# Mutating a minibinder against a PemK/MazF family toxin

The starting design was a 66-residue minibinder whose two helices lay against a type II toxin-antitoxin system PemK/MazF family toxin from Bacteroidota (possibly a single domain of it).

Target: MVINQYDVALVSSEPTAGGDVRPPRPCVIISPNEMNRQVDTLVVAPMTVTSKSYPSRVPVRSNGHTGWVVLDQIRTVDRQQVSQVLGRLSQDETDEIKQVIKELFVD

Starting binder: MSEEEREEIKRRLSRFMAELIKELEALADELEEKYPGDEEAEEIVSTFRQKVANLSMSFRDFLDRN

Predicted complex (target, then binder):
């Protein structure tokens, strides 16, 4: 499976101490393609449907609905936790993320 | 892949991660400053700083292995 920076992907969570398995959650791939193609670890930010407008949250549209990329919940995941690539963010959306997290390199 | 190519990739990834962590820490500081007394924002900042610390540790572990 090809995983590129700024893809929207379904990512499973790690089991909790109680063995609870949550459904996969949509996340945006933040890590650069050099990382995505060379190592098993990815950096992702989850998406949510509702949020206040915090500086760490970037509005996005998905299927006609407004959502948010939640940069304050950024984390590493194993590549094997990605079950599906759903699509990509628009150029405007990626540009806004880049303004929030300045000087992230380009592919 | 040559050793030189592997080291260059590690160098580029290290630069990316260092800049990312720096920007995330600055973003957590901004959030904390802009929303004093906001209970939701305080919880977000607390979790955010933990996530940044975890990210830094995970990447250090990656570099030590590779």
């Amino acid at each position: 499976m090809v995983i590129n920076q700024y893809d929207v992907a379904l990512v499973s969570s790690e089991p909790t101490a109680g063995g609870d398995v949550r459904p996969p959650r949509p996340c945006v791939i933040i890590s650069p393609n050099e990382m995505n193609r060379q190592v098993d670890t990815l950096v992702v930010a989850p998406m949510t449907v509702t949020s206040k407008s915090y500086p760490s949250r970037v509005p996005v549209r998905s299927n006609g609905h407004t959502g948010w990329v939640v940069l304050d919940q950024i984390r590493t995941v194993d590549r094997q936790q990605v079950s599906q690539v759903l699509g990509r963010l628009s150029q405007d959306e990626t540009d806004e993320i880049k303004q929030v997290i300045k000087e992230l390199f380009v592919d | 892949m040559s050793e030189e190519e592997r080291e260059e990739i590690k160098r580029r990834l290290s630069r990316f991660m260092a800049e990312l962590i720096k920007e995330l820490e600055a973003l957590a500081d901004e959030l904390e400053e802009k929303y004093p007394g906001d209970e939701e924002a305080e919880e977000i900042v607390s979790t955010f700083r933990q996530k940044v610390a975890n990210l830094s540790m995970s990447f250090r572990d990656f570099l030590d292995r590779n």

Helix 1 ran from the target's Glu34, Met35 and Gln38, past Ile101 and Phe105, to the loop holding Tyr54 and Pro55. Helix 2 returned across the target's Lys52, Asp72, Val43 and Val39. All structures and effects described here came from computation, not experiment.

Each step mutated the reference, meaning the best binder so far. Mutated residues are always the binder's, and the partners they touched are the target's.

## Step 1

The mutations were p.Arg12Leu, p.Leu13Val and p.Lys51His. Arg12 had formed a salt bridge with Glu34, Leu13 had rested on Met35, and Lys51 had grazed Asp72, Gln73 and Ile74.

Computed binding went up sharply, and all three mutations entered the reference. Leu12 lay against Glu34 and Met35, Val13 kept Met35, and His51 met Gln73. Binder Phe16 gained Ile30, Met35 and Val43, although binder Leu20 lost Ile101 and Leu55 lost Val43. Better nonpolar cover around Met35 may have contributed.

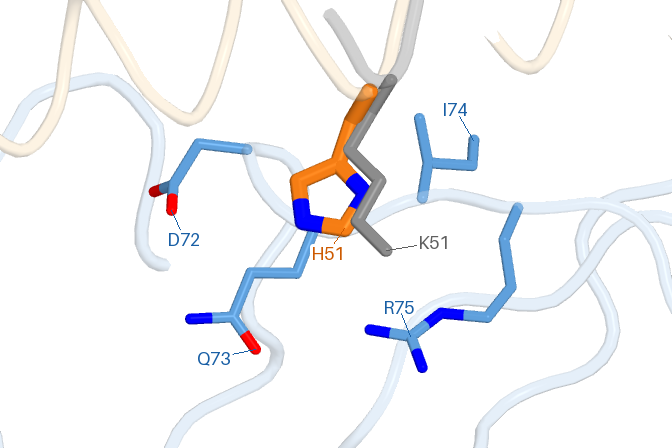
Close-up of p.Lys51His with target Asp72, Gln73, Ile74 and Arg75, showing the old side chain in gray, the new one in orange and target residues in blue. Only one of the repeated predictions is pictured each time, with dashes for its possible hydrogen bonds; the text goes by what most predictions agree on, which may be fewer bonds.

## Step 2

With p.His51Lys, the histidine lying against Gln73 reverted to lysine.

This was predicted to be harmful, so histidine stayed. Lysine also reached Gln73, leaving the contacts uninformative, but a long, positively charged side chain may be less comfortable near the target's Arg75.

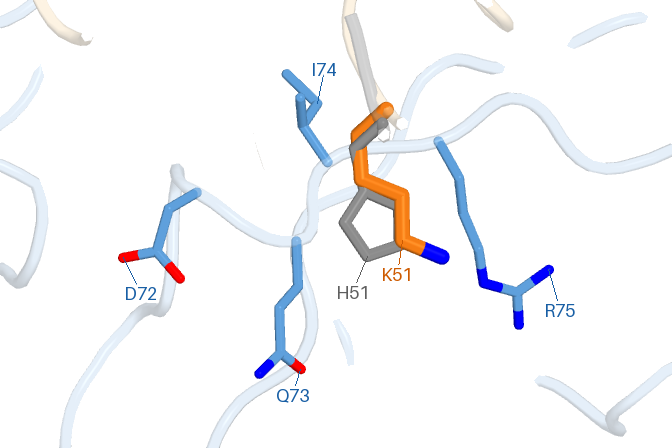
The p.His51Lys site with target Asp72, Gln73, Ile74 and Arg75.

## Step 3

Here p.Ile9Thr, p.Val13Ile and p.Leu31Tyr were combined. Ile9 had touched Gln38, Val13 Met35, and Leu31 both Tyr54 and Pro55.

Computed binding fell steeply, and the set was dropped. The binder could not be placed reliably. Tyrosine might have crowded the target loop, but no single mutation could be blamed.

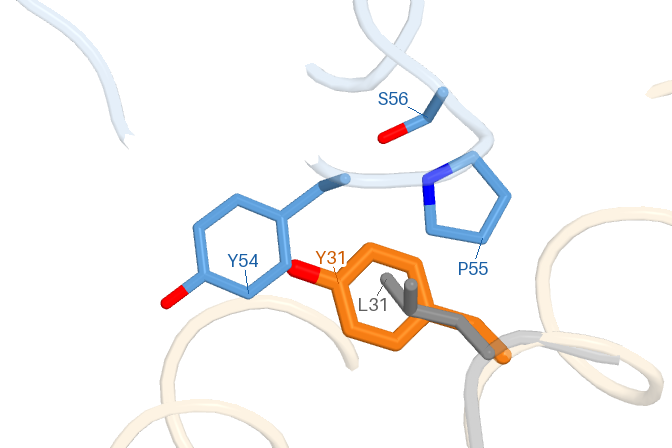
Shown is p.Leu31Tyr beside target Tyr54, Pro55 and Ser56.

## Step 4

The mutation p.Glu23Phe replaced an acidic side chain lying against Ile101 and Lys102.

It was predicted to be very harmful and was discarded. Phe23 reached Val100 and Ile101 but left Lys102. Binder Phe16 also lost Phe105, and binder Glu40 lost a hydrogen bond to Tyr54, suggesting that the bulky ring shifted the whole binder.

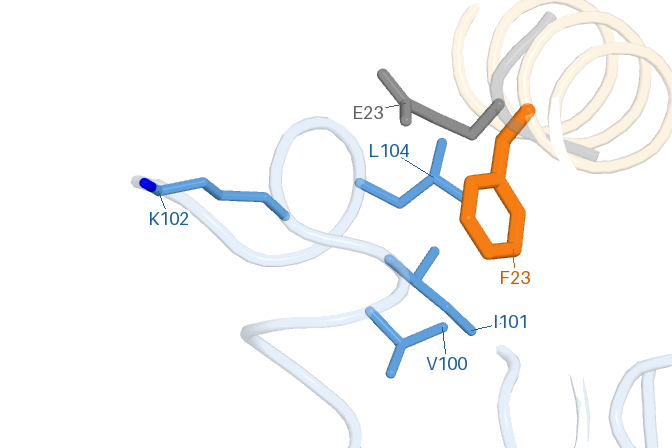
View of p.Glu23Phe with target Val100, Ile101, Lys102 and Leu104.

## Step 5

Binder Phe48, which leaned on Asp72, was trimmed by p.Phe48Leu.

The change was predicted to be harmless but no improvement, so the reference stood. Leucine kept Asp72. Elsewhere, binder Asp38 and His51 gained hydrogen bonds to Tyr54 and the Ile74 backbone, and Leu55 reached Ile74, while Phe16 lost Phe105. An aromatic ring seemed dispensable here.

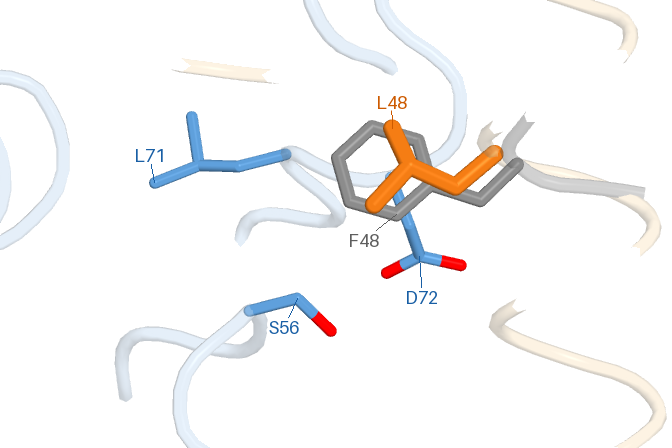
Target Ser56, Leu71 and Asp72 around p.Phe48Leu.

## Step 6

This step joined p.Leu12Asn, p.Leu24Ile and p.Leu27Gln. Leu12 had covered Glu34 and Met35, Leu24 had met Ile74, and Leu27 had spanned Pro55, Ser56 and Val100.

Computed binding dropped heavily, with no dependable placement, and the leucines were retained. Putting amides against largely nonpolar surface was a plausible cause.

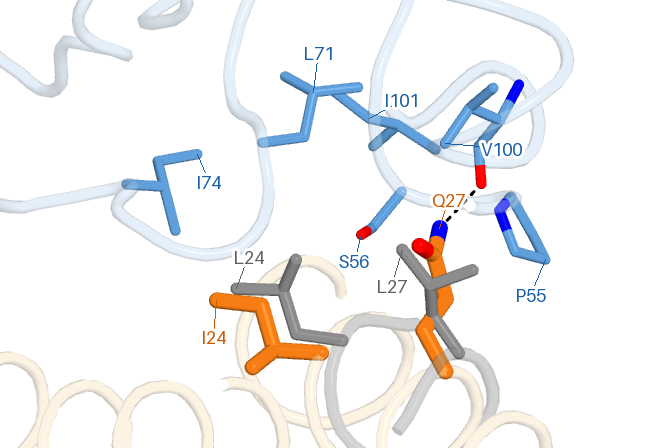
Both p.Leu27Gln and p.Leu24Ile with target Pro55, Ser56, Leu71, Ile74, Val100 and Ile101.

## Step 7

Next came p.Phe16Leu, p.Glu19Gln and p.Leu20Glu. Phe16 had nestled among Ile30, Ser31, Pro32, Met35, Val43 and Phe105. Glu19 had touched Phe105, and Leu20 Ile74.

The trio was predicted to be severely harmful and was set aside. No trustworthy complex emerged. Shrinking the ring while introducing a charge nearby probably disrupted the hydrophobic center of the interface.

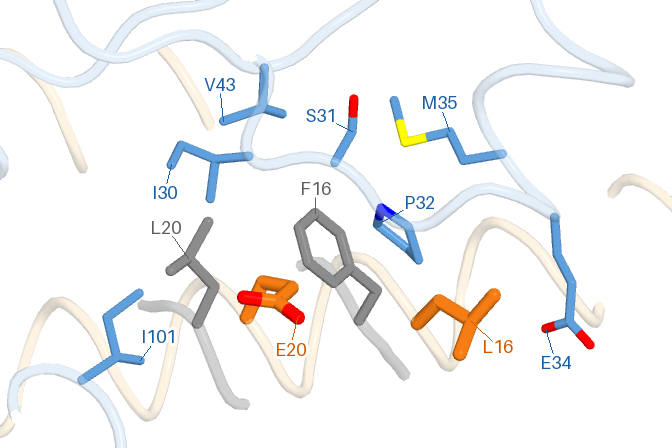
Close-up of p.Phe16Leu and p.Leu20Glu with target Ile30, Ser31, Pro32, Glu34, Met35, Val43 and Ile101.

## Step 8

The mutations p.Val13Phe, p.Arg15Gln and p.Glu30Ala altered a contact with Met35, a glancing one with Phe105 and one with Pro55, respectively.

Computed binding went far down, leaving the reference unchanged. Phe13 still met Met35, but binder Leu12 no longer did, and neither Gln15 nor Ala30 held a lasting contact. The ring may have displaced its neighbor, though the other losses could also have mattered.

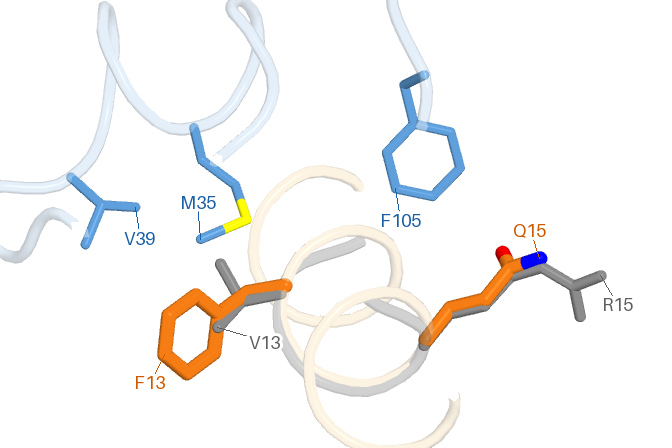
Target Met35, Val39 and Phe105 alongside p.Val13Phe and p.Arg15Gln.

## Step 9

Together, p.Arg15Asn, p.Glu40Arg, p.Ala41Val and p.Phe48Ile were tried. Glu40 had made a salt bridge with Lys52 and a hydrogen bond to Tyr54. Arg15 had brushed Phe105, Ala41 had skimmed Tyr54, and Phe48 had touched Asp72.

The prediction was strongly harmful, and none was kept. The binder's position became uncertain. Charge reversal opposite Lys52 was a reasonable suspect, though never tested alone.

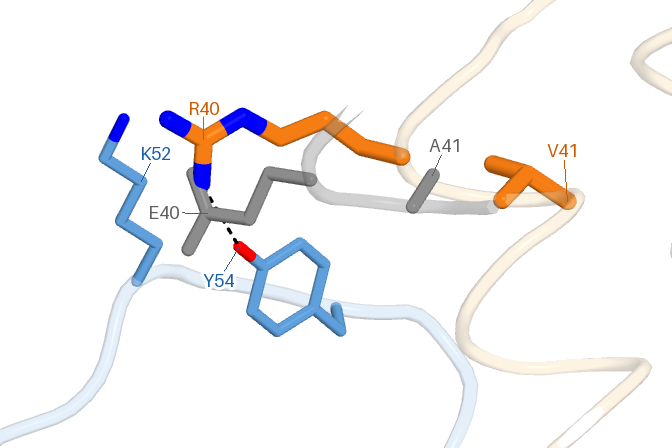
The p.Glu40Arg and p.Ala41Val sites with target Lys52 and Tyr54.

## Step 10

In p.His51Leu, the ring against Gln73 became an aliphatic side chain.

Down went computed binding, by a wide margin, and histidine remained. Leu51 touched Ile74 as well as Gln73, but binder Ser58 lost its hydrogen bond to Thr76. Given the lysine result too, this position appeared to prefer a compact polar group.

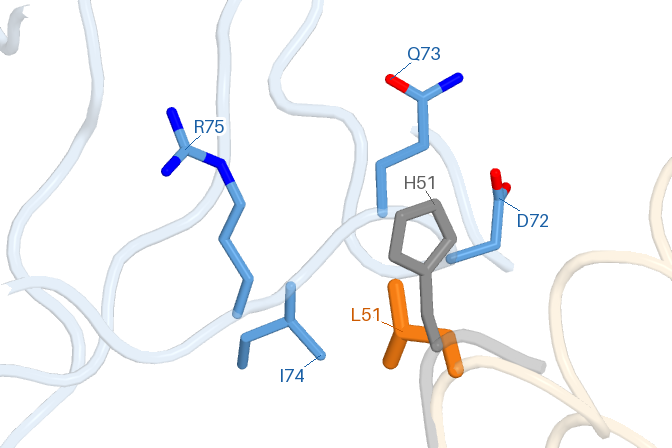
View of p.His51Leu with target Asp72, Gln73, Ile74 and Arg75.

## Step 11

This variant carried p.Val13Trp, p.Glu19Phe and p.Lys34Val. Val13 had sat on Met35 and Glu19 on Phe105, while Lys34 had just reached Pro55.

It was predicted to be harmful and was not adopted. Trp13 spread over Met35, Thr41 and Val43, but Phe19 only grazed Glu103, Val34 had no stable partner, and binder Glu23 lost Lys102. Those losses may have outweighed any benefit from tryptophan.

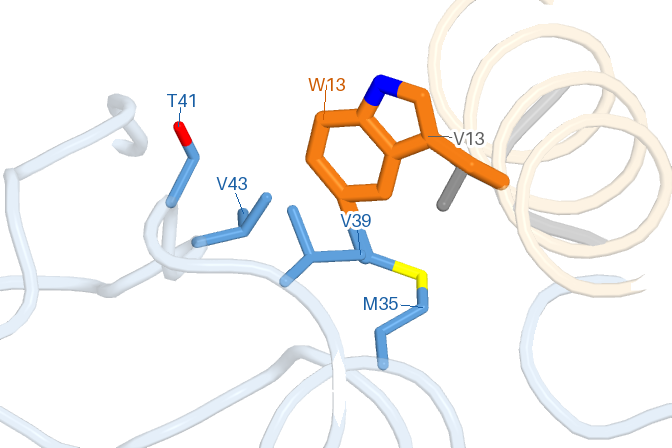
Shown is p.Val13Trp with target Met35, Val39, Thr41 and Val43.

## Step 12

Helix 1 received p.Ile9Ala, p.Leu12Arg, p.Val13Ile and p.Leu24Val. The old residues had touched Gln38 (Ile9), Glu34 (Leu12), Met35 (Leu12 and Val13) and Ile74 (Leu24).

A large fall in computed binding ruled the set out, and no credible arrangement was found. Arg12 had been accommodated in the starting design, so the shortened side chains at 9 and 24 may have shared responsibility.

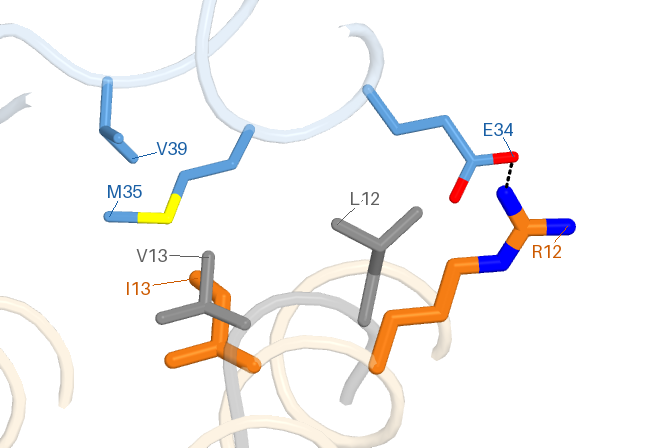
Target Glu34, Met35 and Val39 beside p.Leu12Arg and p.Val13Ile.

## Step 13

The set was p.Leu20Ile, p.Leu24Phe, p.Gln50Ser and p.His51Phe. Both leucines had rested on Ile74 and His51 on Gln73, while Gln50 had no regular partner.

These were predicted to be very harmful and were abandoned. The complex could not be modelled with confidence. Crowding near Ile74 or lost polarity at binder position 51 might have been responsible.

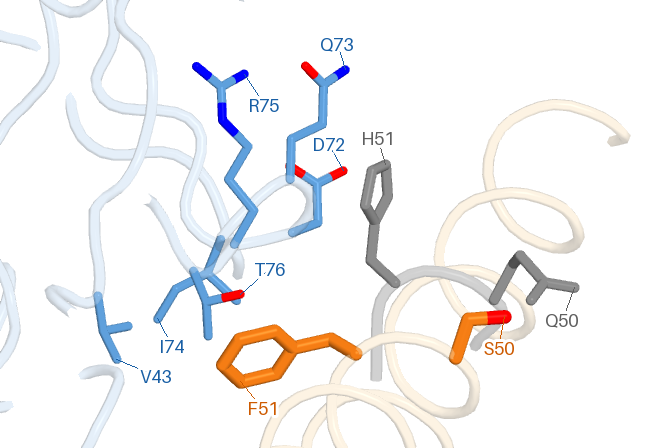
Close-up of p.His51Phe and p.Gln50Ser with target Val43, Asp72, Gln73, Ile74, Arg75 and Thr76.

## Step 14

Here the mutations were p.Leu20Gln, p.Glu30Gln, p.Lys34Gln and p.Phe48Tyr. Leu20 had contacted Ile74, Glu30 and (faintly) Lys34 had met Pro55, and Phe48 had leaned on Asp72.

Computed binding sank substantially, so the reference held. The binder found no clear seat. As in step 7, a polar residue at position 20 may have been poorly suited to its greasy surroundings.

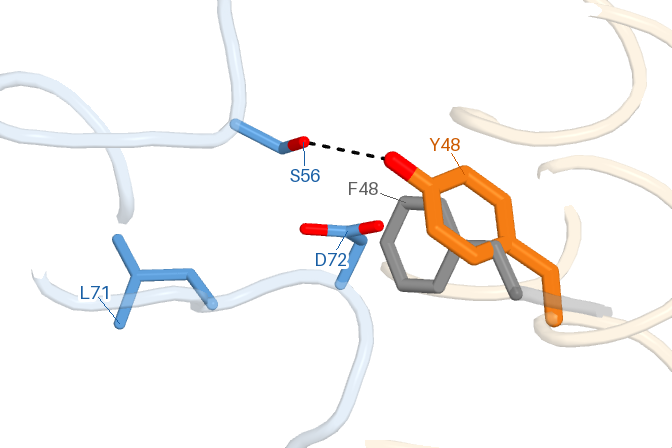
The p.Phe48Tyr site with target Ser56, Leu71 and Asp72.

## Step 15

This step combined p.Phe16Leu, p.Ala41Gly, p.Ile44Glu and p.Ser58Ala. Phe16 had filled the patch around Met35 and Phe105, Ala41 had brushed Tyr54, Ile44 had bridged Tyr54 and Asp72, and Ser58 had hydrogen-bonded to Thr76.

The combination was predicted to be highly harmful and was rejected. Without a reliable structure the cause stayed open, but candidates included the missing ring and an acid placed beside Asp72.

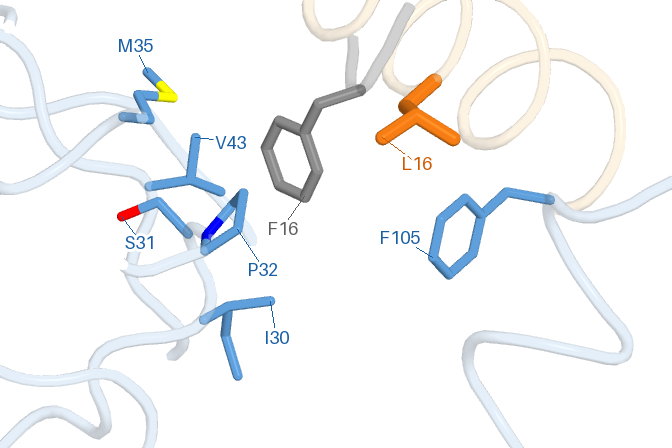
View of p.Phe16Leu with target Ile30, Ser31, Pro32, Met35, Val43 and Phe105.

## Step 16

The mutations p.Glu19Asn, p.Leu20Phe and p.Ser58Glu changed the residues touching Phe105, Ile74 and Thr76, respectively.

Computed binding went down markedly, and the reference was kept. Phe20 reached Ile30, Val43, Ile74 and Ile101, Glu58 preserved the Thr76 hydrogen bond, and Asn19 only skimmed Glu103. Despite some gains elsewhere, binder Val13 lost Met35 and Phe16 lost Ile30. The new ring may have won its contacts at its neighbors' expense.

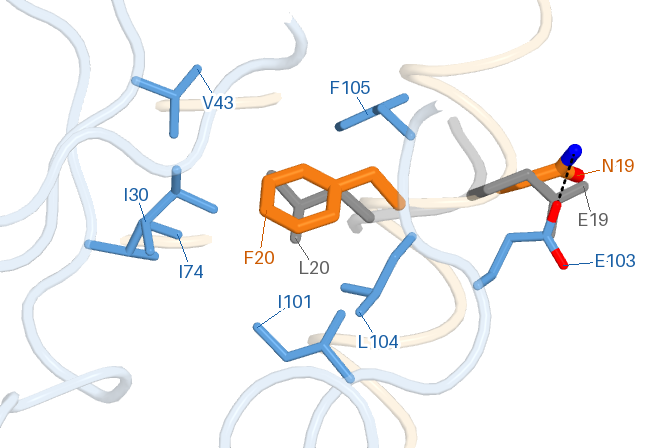
Both p.Leu20Phe and p.Glu19Asn with target Ile30, Val43, Ile74, Ile101, Glu103, Leu104 and Phe105.

## Step 17

Next were p.Ile9Ala, p.Leu12Val, p.Ala41Gly and p.Leu55Ile. Ile9 had touched Gln38, Leu12 Glu34 and Met35, and Leu55 Arg75, while Ala41 had grazed Tyr54.

The predicted effect was very harmful, and the set was left behind. Ala9 and Val12 kept their partners, Ala9 added a backbone hydrogen bond to Gln38, and Ile55 added Ile74. Gly41 lost touch, and binder Leu27 lost Pro55. The contacts explained little, though smaller side chains and a helix-loosening glycine might have cost something.

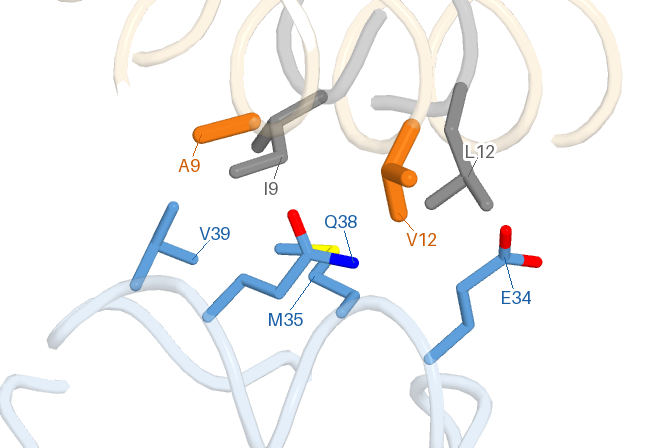
Target Glu34, Met35, Gln38 and Val39 around p.Leu12Val and p.Ile9Ala.

## Step 18

With p.Glu23Gln, the acid against Ile101 and Lys102 became an amide.

This was predicted to be helpful and was carried forward. Gln23 stayed against Lys102 and hydrogen-bonded to its backbone, while binder Leu20 regained Ile101. Glutamine can donate a hydrogen bond to a backbone carbonyl, which neither charged glutamate nor phenylalanine can, and that likely explained the preference.

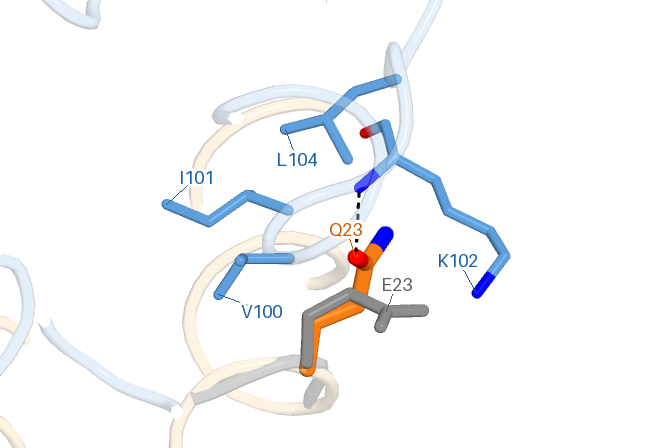
Shown is p.Glu23Gln with target Val100, Ile101, Lys102 and Leu104.

## Step 19

The mutations were p.Leu31Gln, p.Glu33Arg, p.His51Asn and p.Leu55Ile. Leu31 had lain on Tyr54 and Pro55, His51 on Gln73 and Leu55 on Arg75, while Glu33 had no consistent partner.

Computed binding went up, making this the reference. Gln31 kept the old contacts and hydrogen-bonded to the side chain and backbone of Ser56. Asn51 bonded to the Asp72 backbone, Ile55 covered Ile74, Arg75 and Thr76, and Arg33 stayed clear of the target. Binder Met17 gained Met35 and Val43, and Phe48 gained Ser56, while Glu40 lost Tyr54. The new hydrogen bonds plausibly helped, but no mutation was isolated.

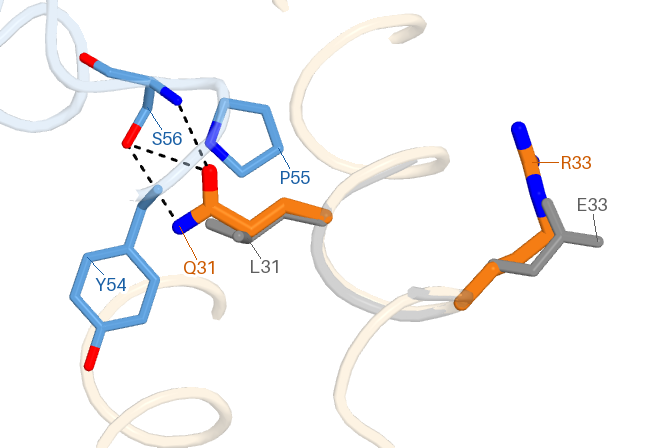
Close-up of p.Leu31Gln and p.Glu33Arg with target Tyr54, Pro55 and Ser56.

## The best design

The step 19 variant was best overall, with a confidently modelled interface and far better computed binding than the start. Its net changes were p.Arg12Leu, p.Leu13Val, p.Glu23Gln, p.Leu31Gln, p.Glu33Arg, p.Lys51Asn and p.Leu55Ile.

Final binder: MSEEEREEIKRLVSRFMAELIKQLEALADEQERKYPGDEEAEEIVSTFRQNVANISMSFRDFLDRN

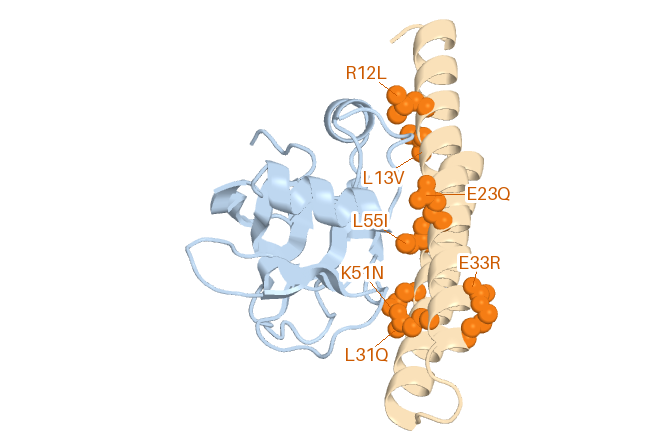
The whole final complex, with the target pale blue, the binder pale orange and side chains differing from the start as orange spheres.

## What this target wants

The predictions favored a hydrophobic center: binder Leu12, Val13 and Phe16 around target Met35, with binder Leu20, Leu24 and Leu27 extending across target Ile74, Ile101, Val100 and Pro55. On helix 2, binder Ile44 and Ile55 added packing, and position 48 accepted phenylalanine or leucine.

Around that center, they favored neutral hydrogen-bonding side chains: binder Gln23 at the target's Lys102 backbone, histidine or asparagine at binder position 51 near target Asp72 and Gln73, and, less certainly, binder Gln31 at target Ser56. Binder Glu40 paired with target Lys52, and binder Ser58 with target Thr76.

The clearest things to avoid were phenylalanine at binder position 23 and leucine or lysine at 51. Evidence from combined mutations also argued against shrinking Phe16, making positions 12, 20 or 27 polar, putting aromatic rings at 13, 20 or 24, and reversing the charge at 40.